Let's begin with a lysine. It sat in a loop of our target, a LytTR family transcriptional regulator from Bacteroidota, and two leucines and a tryptophan of the starting binder gathered around it. That binder was a 64-residue minibinder with three helices. Every structure and binding effect you will meet here was computed, and none was measured in a laboratory.

Here is the target: MEESPNNTLKPIVLKTSVGFIFYDYIEVIMCCADGNNTIVFTTLKESSVKILHRISYIEKKYQNEKFLRCHKSYMINLVYLEKLLVKTHQAQLKGGYTVPLSNDCWRKLRNLTETSI

And here is the starting design: MLSREEMVQQAAAYLLMANSKNPGVRQIAEEMREALLTAKSWDELYRRIEALDARFNEIKAAQQ

This is the structural model for those sequences.
């Protein structure tokens, strides 16, 4: 049971050009840096939204959520991770998204998934 | 004890095994996804990862 002084039903709160938008963890698929802003991709009808914060700000604010900063410009929600693309060092997500992995992130995931099973 | 970031990396690794030829490994991947969706704390997530690690190691040993 989570205890919170803020009684919001959706814990992720992000600033847009017209106000604040609220998400649950499961609703956010990934984030992509766009200059000083971030494009957030979601499962909702408004499938992408421009957020008036840098991706690093969002990463730090929501460091207790199960996101992975897989690249300087990309942060993904782990529950949508589907497979690695070996030739291009990319991750493919459910929903049709493909994102690059930094060299460090690629190496760590390949080492952990190395198996002949 | 795994750190939060190490847990996220290990969780990602198990999720990526969903298409394994081994049915036990496919089950691990599915349970990892369920744990990410339903665990109510990082401590619970850690315990679930710990159990999955033990099962994965048993599968690996059986294939040696």
């Amino acid at each position: 049971m989570e205890e919170s002084p803020n009684n919001t039903l959706k814990p992720i709160v992000l600033k847009t050009s017209v106000g604040f938008i609220f998400y649950d963890y499961i609703e956010v698929i990934m984030c992509c840096a766009d200059g000083n802003n971030t494009i957030v991709f979601t499962t909702l009808k408004e499938s992408s939204v421009k957020i008036l914060h840098r991706i690093s700000y969002i990463e730090k604010k929501y460091q207790n959520e199960k996101f992975l900063r897989c690249h300087k410009s990309y942060m993904i929600n782990l529950v949508y991770l589907e497979k690695l693309l070996v030739k291009t060092h990319q991750a493919q997500l459910k929903g049709g998204y493909t994102v690059p992995l930094s060299n460090d992130c690629w190496r760590k995931l390949r080492n952990l998934t190395e198996t002949s099973i | 004890m795994l750190s939060r970031e190490e847990m996220v990396q290990q969780a990602a690794a198990y999720l990526l095994m969903a298409n394994s030829k081994n049915p036990g490994v496919r089950q691990i991947a599915e349970e990892m996804r369920e744990a990410l969706l339903t665990a109510k704390s990082w401590d619970e997530l850690y315990r679930r990862i710990e159990a999955l690690d033990a099962r994965f190691n048993e599968i690996k040993a059986a294939q040696q």

The binder's first helix lay along a largely nonpolar surface that included the target's Leu68, Leu78 and Leu112. Its second helix crossed the target's Val79, and its third reached from that lysine, Lys66, to the target's terminal Ile117. Each mutant carried one substitution and was compared with the reference, meaning the best design up to that point.

## Valine at position 33

The modeled complex suggested that R33V greatly loosened binding relative to the starting design. The binder's Arg33, in helix 2, had made a hydrogen bond to the backbone of the target's Val79, despite lying near the like charge of Lys94. Valine's side chain cannot make that bond, which may explain why the mutant could not be placed reliably on the target.

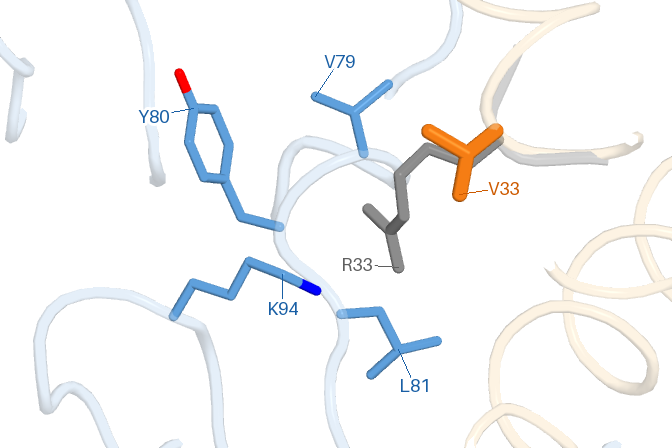
R33V laid onto the earlier design's pose, with the old side chain gray, the new one orange, and the target's Val79, Tyr80, Leu81 and Lys94 blue. These views use one predicted model apiece and draw its polar contacts as dashes; the text goes by what most predictions agree on, which may be fewer bonds.

## Tryptophan at position 33

R33W was likely a major setback. Again, no trustworthy arrangement of the complex emerged. Tryptophan does have a hydrogen-bond donor, but it is fixed in a bulky ring and presumably could not reach the target's Val79 backbone as the flexible arginine had.

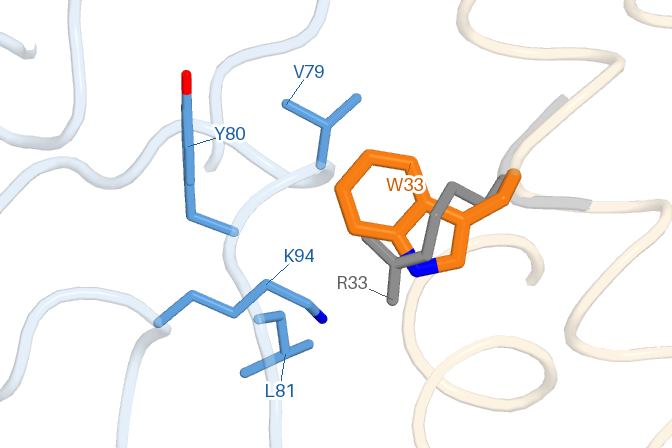
R33W laid onto the earlier design's pose, near the target's Val79, Tyr80, Leu81 and Lys94.

## Leucine at position 8

In simulations, the V8L mutant was predicted to bind far more favorably than the starting design, and it became the reference. The binder's Val8, in helix 1, had rested against the target's Leu68 and Leu78. Leucine kept both and also reached Lys66. The longer side chain probably filled this nonpolar patch more completely, outweighing a lost hydrogen bond from the binder's Trp42 to the target's Asn64 backbone.

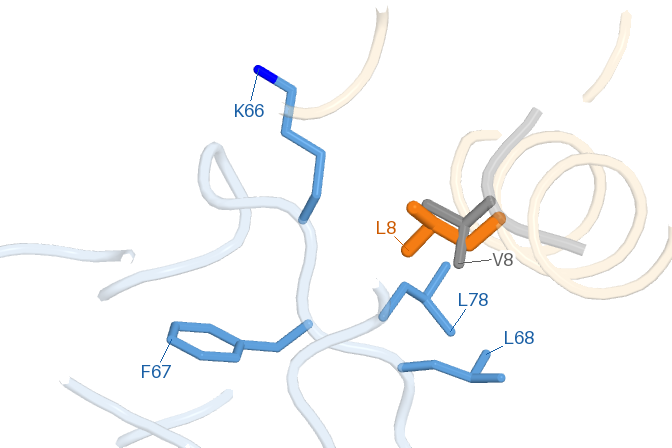
V8L beside the target's Lys66, Phe67, Leu68 and Leu78.

## Tyrosine at position 4

The model suggested that R4Y weakened binding compared with the reference. The binder's Arg4, in helix 1, had hydrogen-bonded to the target's Asn64. Tyrosine instead bonded to the backbone of the target's Gln63 and Glu65 and leaned against Gln63 and Asn64, while the binder's Trp42 lost its packing with Asn64. Perhaps the ring disturbed a loop that arginine suited better.

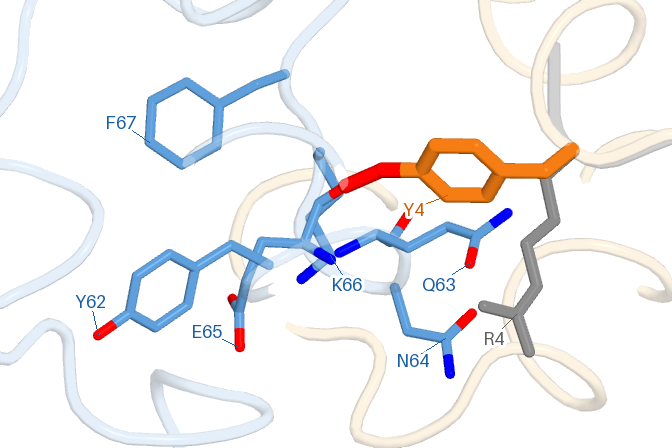
R4Y along the target's Gln63, Asn64 and Glu65.

## Arginine at position 22

N22R was likely a wash. The binder's Asn22, in a loop, had only grazed the target's Ile117, and arginine merely brushed Ser116 and Ile117. The binder's Ile59, Lys60 and Gln63 also let go of Ile117 at no evident cost, hinting that the target's tail contributed little.

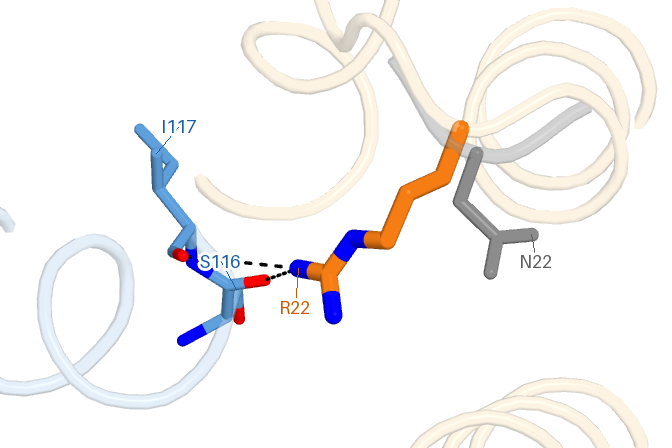
N22R near the target's Ser116 and Ile117.

## Leucine at position 33

The R33L mutant was predicted to bind less favorably than the reference. Leucine lay against the target's Val79 but gave up arginine's hydrogen bond to its backbone. Elsewhere, the binder's Arg4 and Lys60 gained bonds to the target's backbone, and helix 3 lost contacts with the target's Ile117. Valine, tryptophan and leucine had all fared worse than arginine, suggesting that its long polar reach mattered.

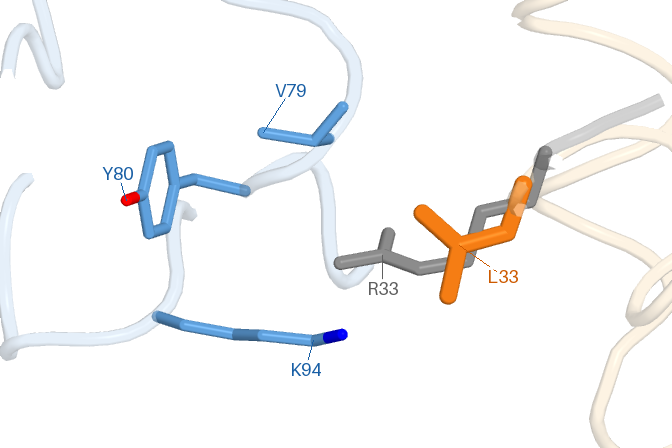
R33L beside the target's Val79, Tyr80 and Lys94.

## Phenylalanine at position 36

The modeled complex suggested that L36F left binding about the same. The binder's Leu36, in helix 2, had touched the target's Lys66 and Val79. Phenylalanine added Tyr25 and Leu78, plus a hydrogen bond from its own backbone to Lys66. However, the binder's Leu45 lost contact with that lysine, and Phe56 and Ile59 left the target's Ile117, so gains and losses may have canceled.

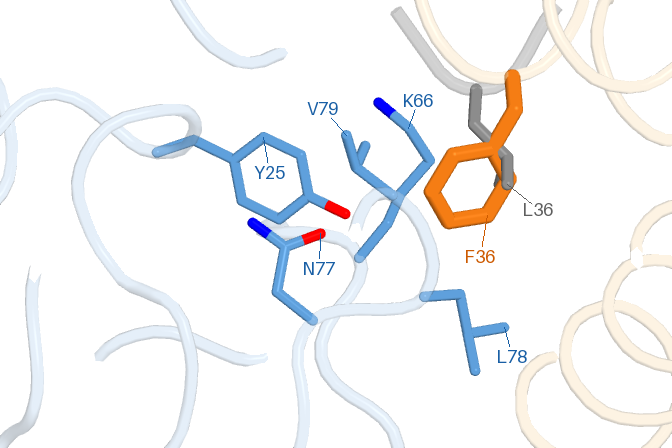
L36F among the target's Tyr25, Lys66, Leu78 and Val79.

## Phenylalanine at position 9

Q9F was likely an improvement, and it joined V8L in the reference. The binder's Gln9, in helix 1, had touched only the target's Lys108. The ring nestled among Leu68, Cys105, Lys108 and Leu109, a largely nonpolar pocket that plausibly suited it better than an amide. The binder's Glu5 also gained a salt bridge to the target's Lys108, and Trp42 recovered its hydrogen bond to the target's Asn64 backbone.

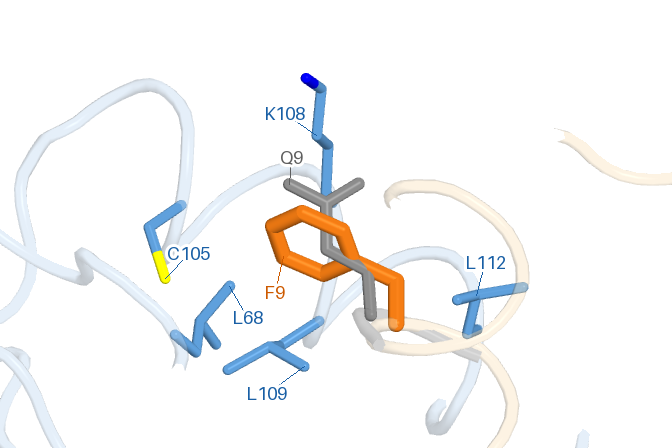
Q9F among the target's Leu68, Cys105, Lys108 and Leu109.

## Lysine at position 37

In simulations, the L37K mutant was predicted to bind more favorably than the reference, and this substitution was carried forward too. In helix 2, leucine and lysine both rested on the target's Ile26 and Val79, so the local contacts did not explain the gain. Elsewhere, the binder's Leu8 picked up contact with the target's Leu68, Ala12 met the target's Leu78, and the Leu36 backbone bonded to the target's Lys66. The whole binder may have seated a little differently.

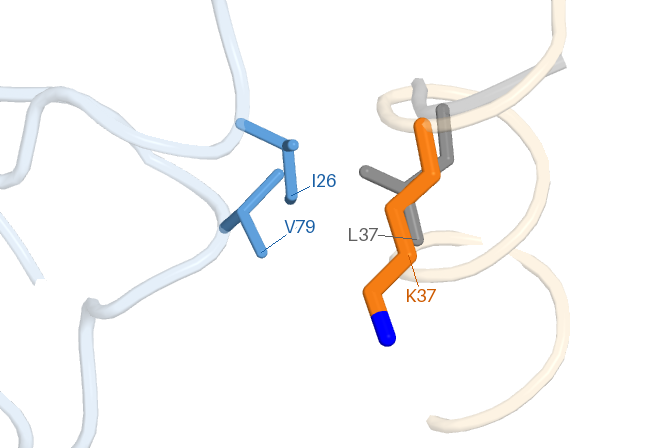
L37K against the target's Ile26 and Val79.

## Tyrosine at position 17

The model suggested that M17Y made no real difference to binding. The binder's Met17, in helix 1, had lain against the target's Ser116, whereas tyrosine touched Ile117 and hydrogen-bonded to the Glu114 backbone. More hydrogen bonds appeared elsewhere, while the binder's Leu36 lost the target's Val79. Such bonds may earn little where water competes for the same partners.

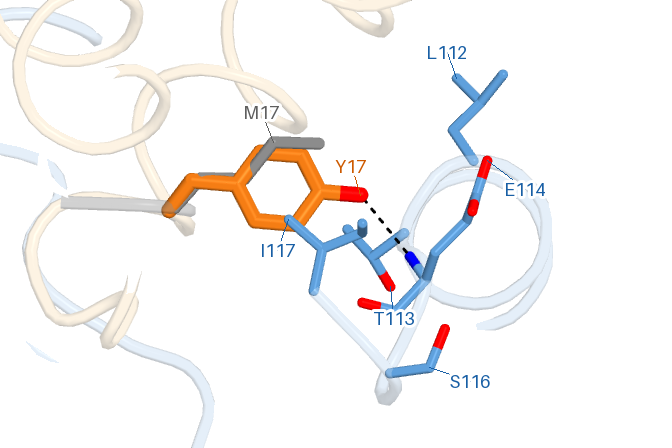
M17Y near the target's Glu114, Ser116 and Ile117.

## Lysine at position 12

A12K was likely a severe setback. The binder's Ala12, in helix 1, had sat against the target's Leu78, and with lysine there the model found no dependable docking position. The probable cause was a long, charged side chain forced among the target's leucines, with nothing to offset its charge.

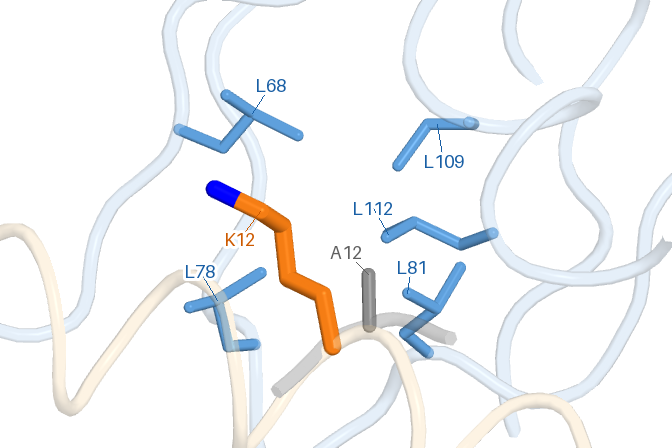
A12K laid onto the earlier design's pose, among the target's Leu68, Leu78, Leu81, Leu109 and Leu112.

## Tryptophan at position 9

The F9W mutant was computed to bind less favorably than the reference. Tryptophan touched the same target residues as phenylalanine: Leu68, Cys105, Lys108 and Leu109. The binder's Arg33 gained contacts, but its Leu8 lost the target's Leu68 and its Ala12 lost the target's Leu78. I would infer that the larger ring propped helix 1 away from the surface.

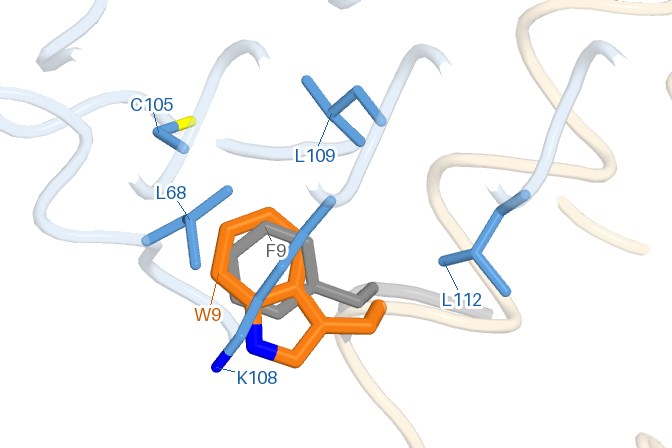
F9W among the target's Leu68, Cys105, Lys108 and Leu109.

## Isoleucine at position 12

The modeled complex suggested that A12I left binding essentially unchanged. Isoleucine extended alanine's contact with the target's Leu78 to Leu81 and Leu109. Among other shifts, the binder's Ala13 lost the target's Leu112, and Leu16 lost the target's Leu81 and Thr113. Nonpolar bulk seemed tolerable here, unlike lysine's charge, but it came at the neighbors' expense.

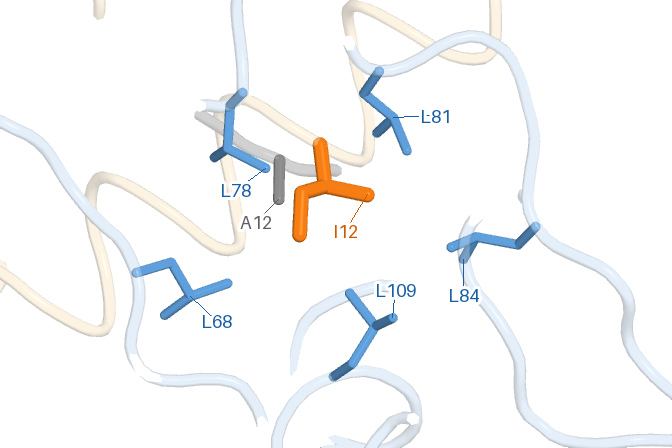
A12I beside the target's Leu78, Leu81 and Leu109.

## Glutamine at position 36

L36Q was likely neutral. Glutamine preserved the binder leucine's contacts with the target's Lys66, Leu78 and Val79, and added hydrogen bonds to Tyr25 and the Lys66 backbone. Those bonds may only have repaid the cost of taking an amide out of water.

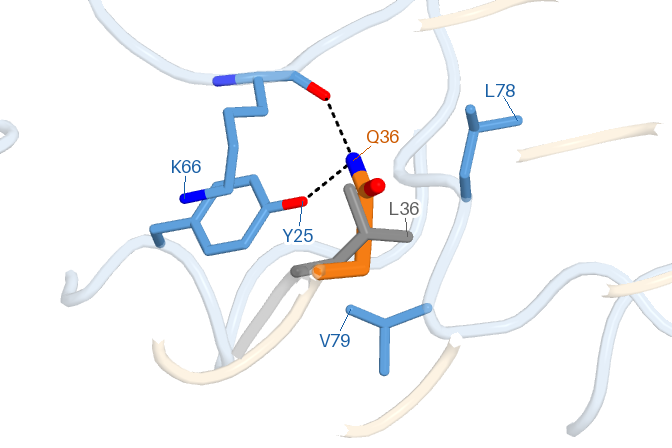
L36Q among the target's Tyr25, Lys66, Leu78 and Val79.

## Lysine at position 9

In simulations, the F9K mutant was predicted to bind less favorably than the reference. Lysine reached the same pocket as phenylalanine, but the binder's Glu5 lost its salt bridge to the target's Lys108, and Leu36 lost the target's Val79. A flexible chain probably filled the pocket less well than a ring, while also bringing positive charge near Lys108.

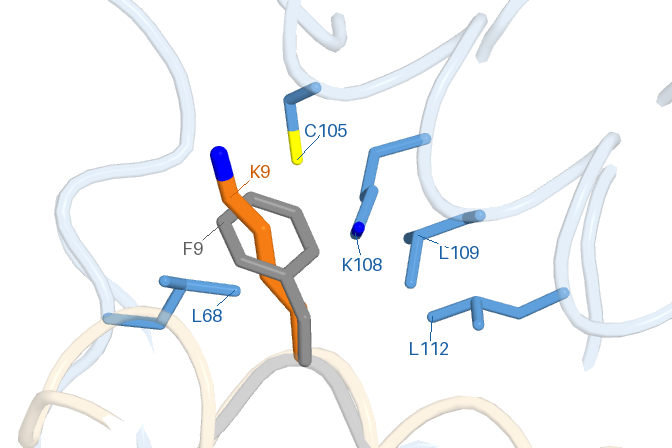
F9K among the target's Leu68, Cys105, Lys108 and Leu109.

## Glutamate at position 45

The model suggested that L45E sharply loosened binding. The binder's Leu45, in helix 3, had lain against the target's Lys66. You might expect glutamate to pair with that lysine, but it touched it without forming a salt bridge. The binder's Arg4 also rearranged its hydrogen bonds, and Leu8 lost the target's Leu68. Leucine had presumably been sheltering the lysine's hydrocarbon stem, and perhaps supporting the binder's own core.

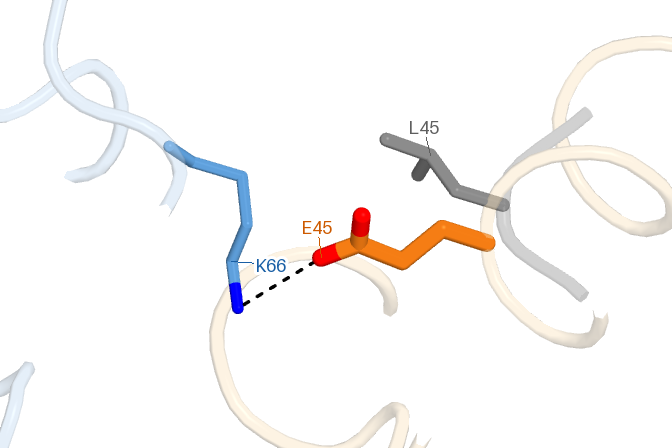
L45E beside the target's Lys66.

## Leucine at position 5

E5L likely came out even. The binder's Glu5, in helix 1, had formed a salt bridge with the target's Lys108 while sitting near the like charge of Asp104. Leucine gave up both and only skimmed the target's Leu68. Removing an attraction and a repulsion together may have balanced out.

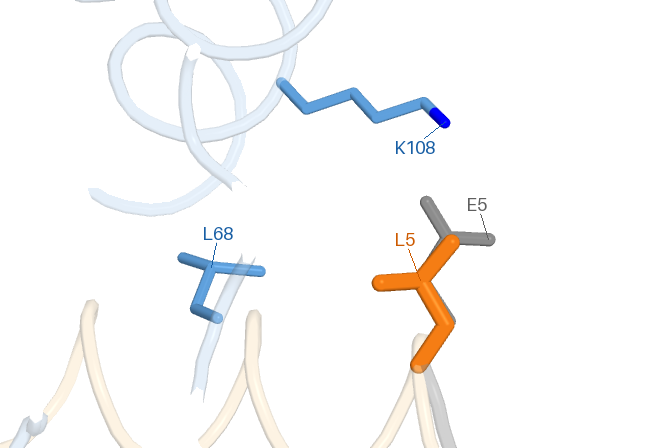
E5L near the target's Leu68 and Lys108.

## Methionine at position 63

The Q63M mutant was predicted to bind about as favorably as the reference. The binder's Gln63, in helix 3, had touched the target's Ile117, whereas methionine kept no consistent contact with the target. The binder's Ala39 backbone gained a hydrogen bond to the target's Lys66. Once more, contact with the tail appeared dispensable.

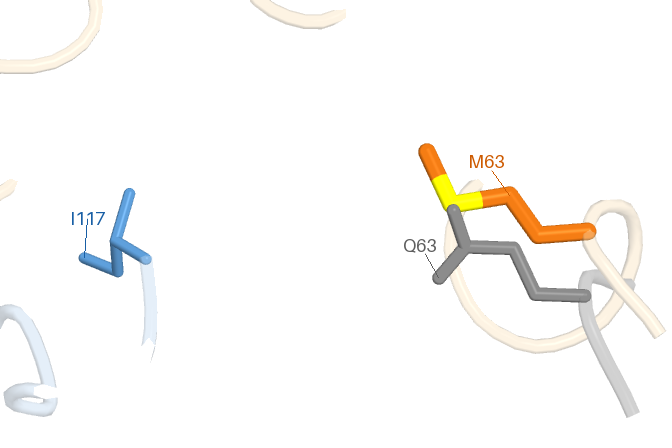
Q63M near the target's Ile117.

## The design and its site

The best design was V8L+Q9F+L37K. It was predicted to bind far better than the starting design, with a confidently modeled interface.

Here is its sequence: MLSREEMLFQAAAYLLMANSKNPGVRQIAEEMREALKTAKSWDELYRRIEALDARFNEIKAAQQ

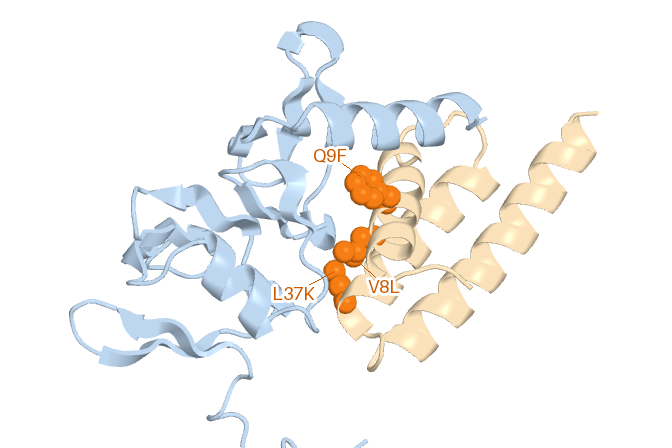
The whole final complex, with the target pale blue, the binder pale orange, and the side chains that differ from the start as orange spheres.

So what did this target want? The predictions favored well-fitted nonpolar side chains on the binder's first helix: leucine at position 8, against the target's Lys66, Leu68 and Leu78, and phenylalanine at position 9, in the pocket lined by Cys105 and Leu109. Position 12 accepted alanine or isoleucine. On the other helices, they favored arginine at 33 for the target's Val79 backbone, lysine over leucine at 37, and leucine at 45 against the target's Lys66. Arginine was also preferred to tyrosine at 4. The binder's Leu16 and Trp42 were part of the interface but were never varied.

There was latitude at binder positions 5 and 36, and at 17, 22 and 63 near the target's tail, where the substitutions tried brought no predicted gain. The predictions argued against lysine at 12, glutamate at 45, tryptophan or lysine at 9, and hydrophobic replacements at 33. Above all, they favored side chains that filled their own space without costing their neighbors a hold on the target's leucines.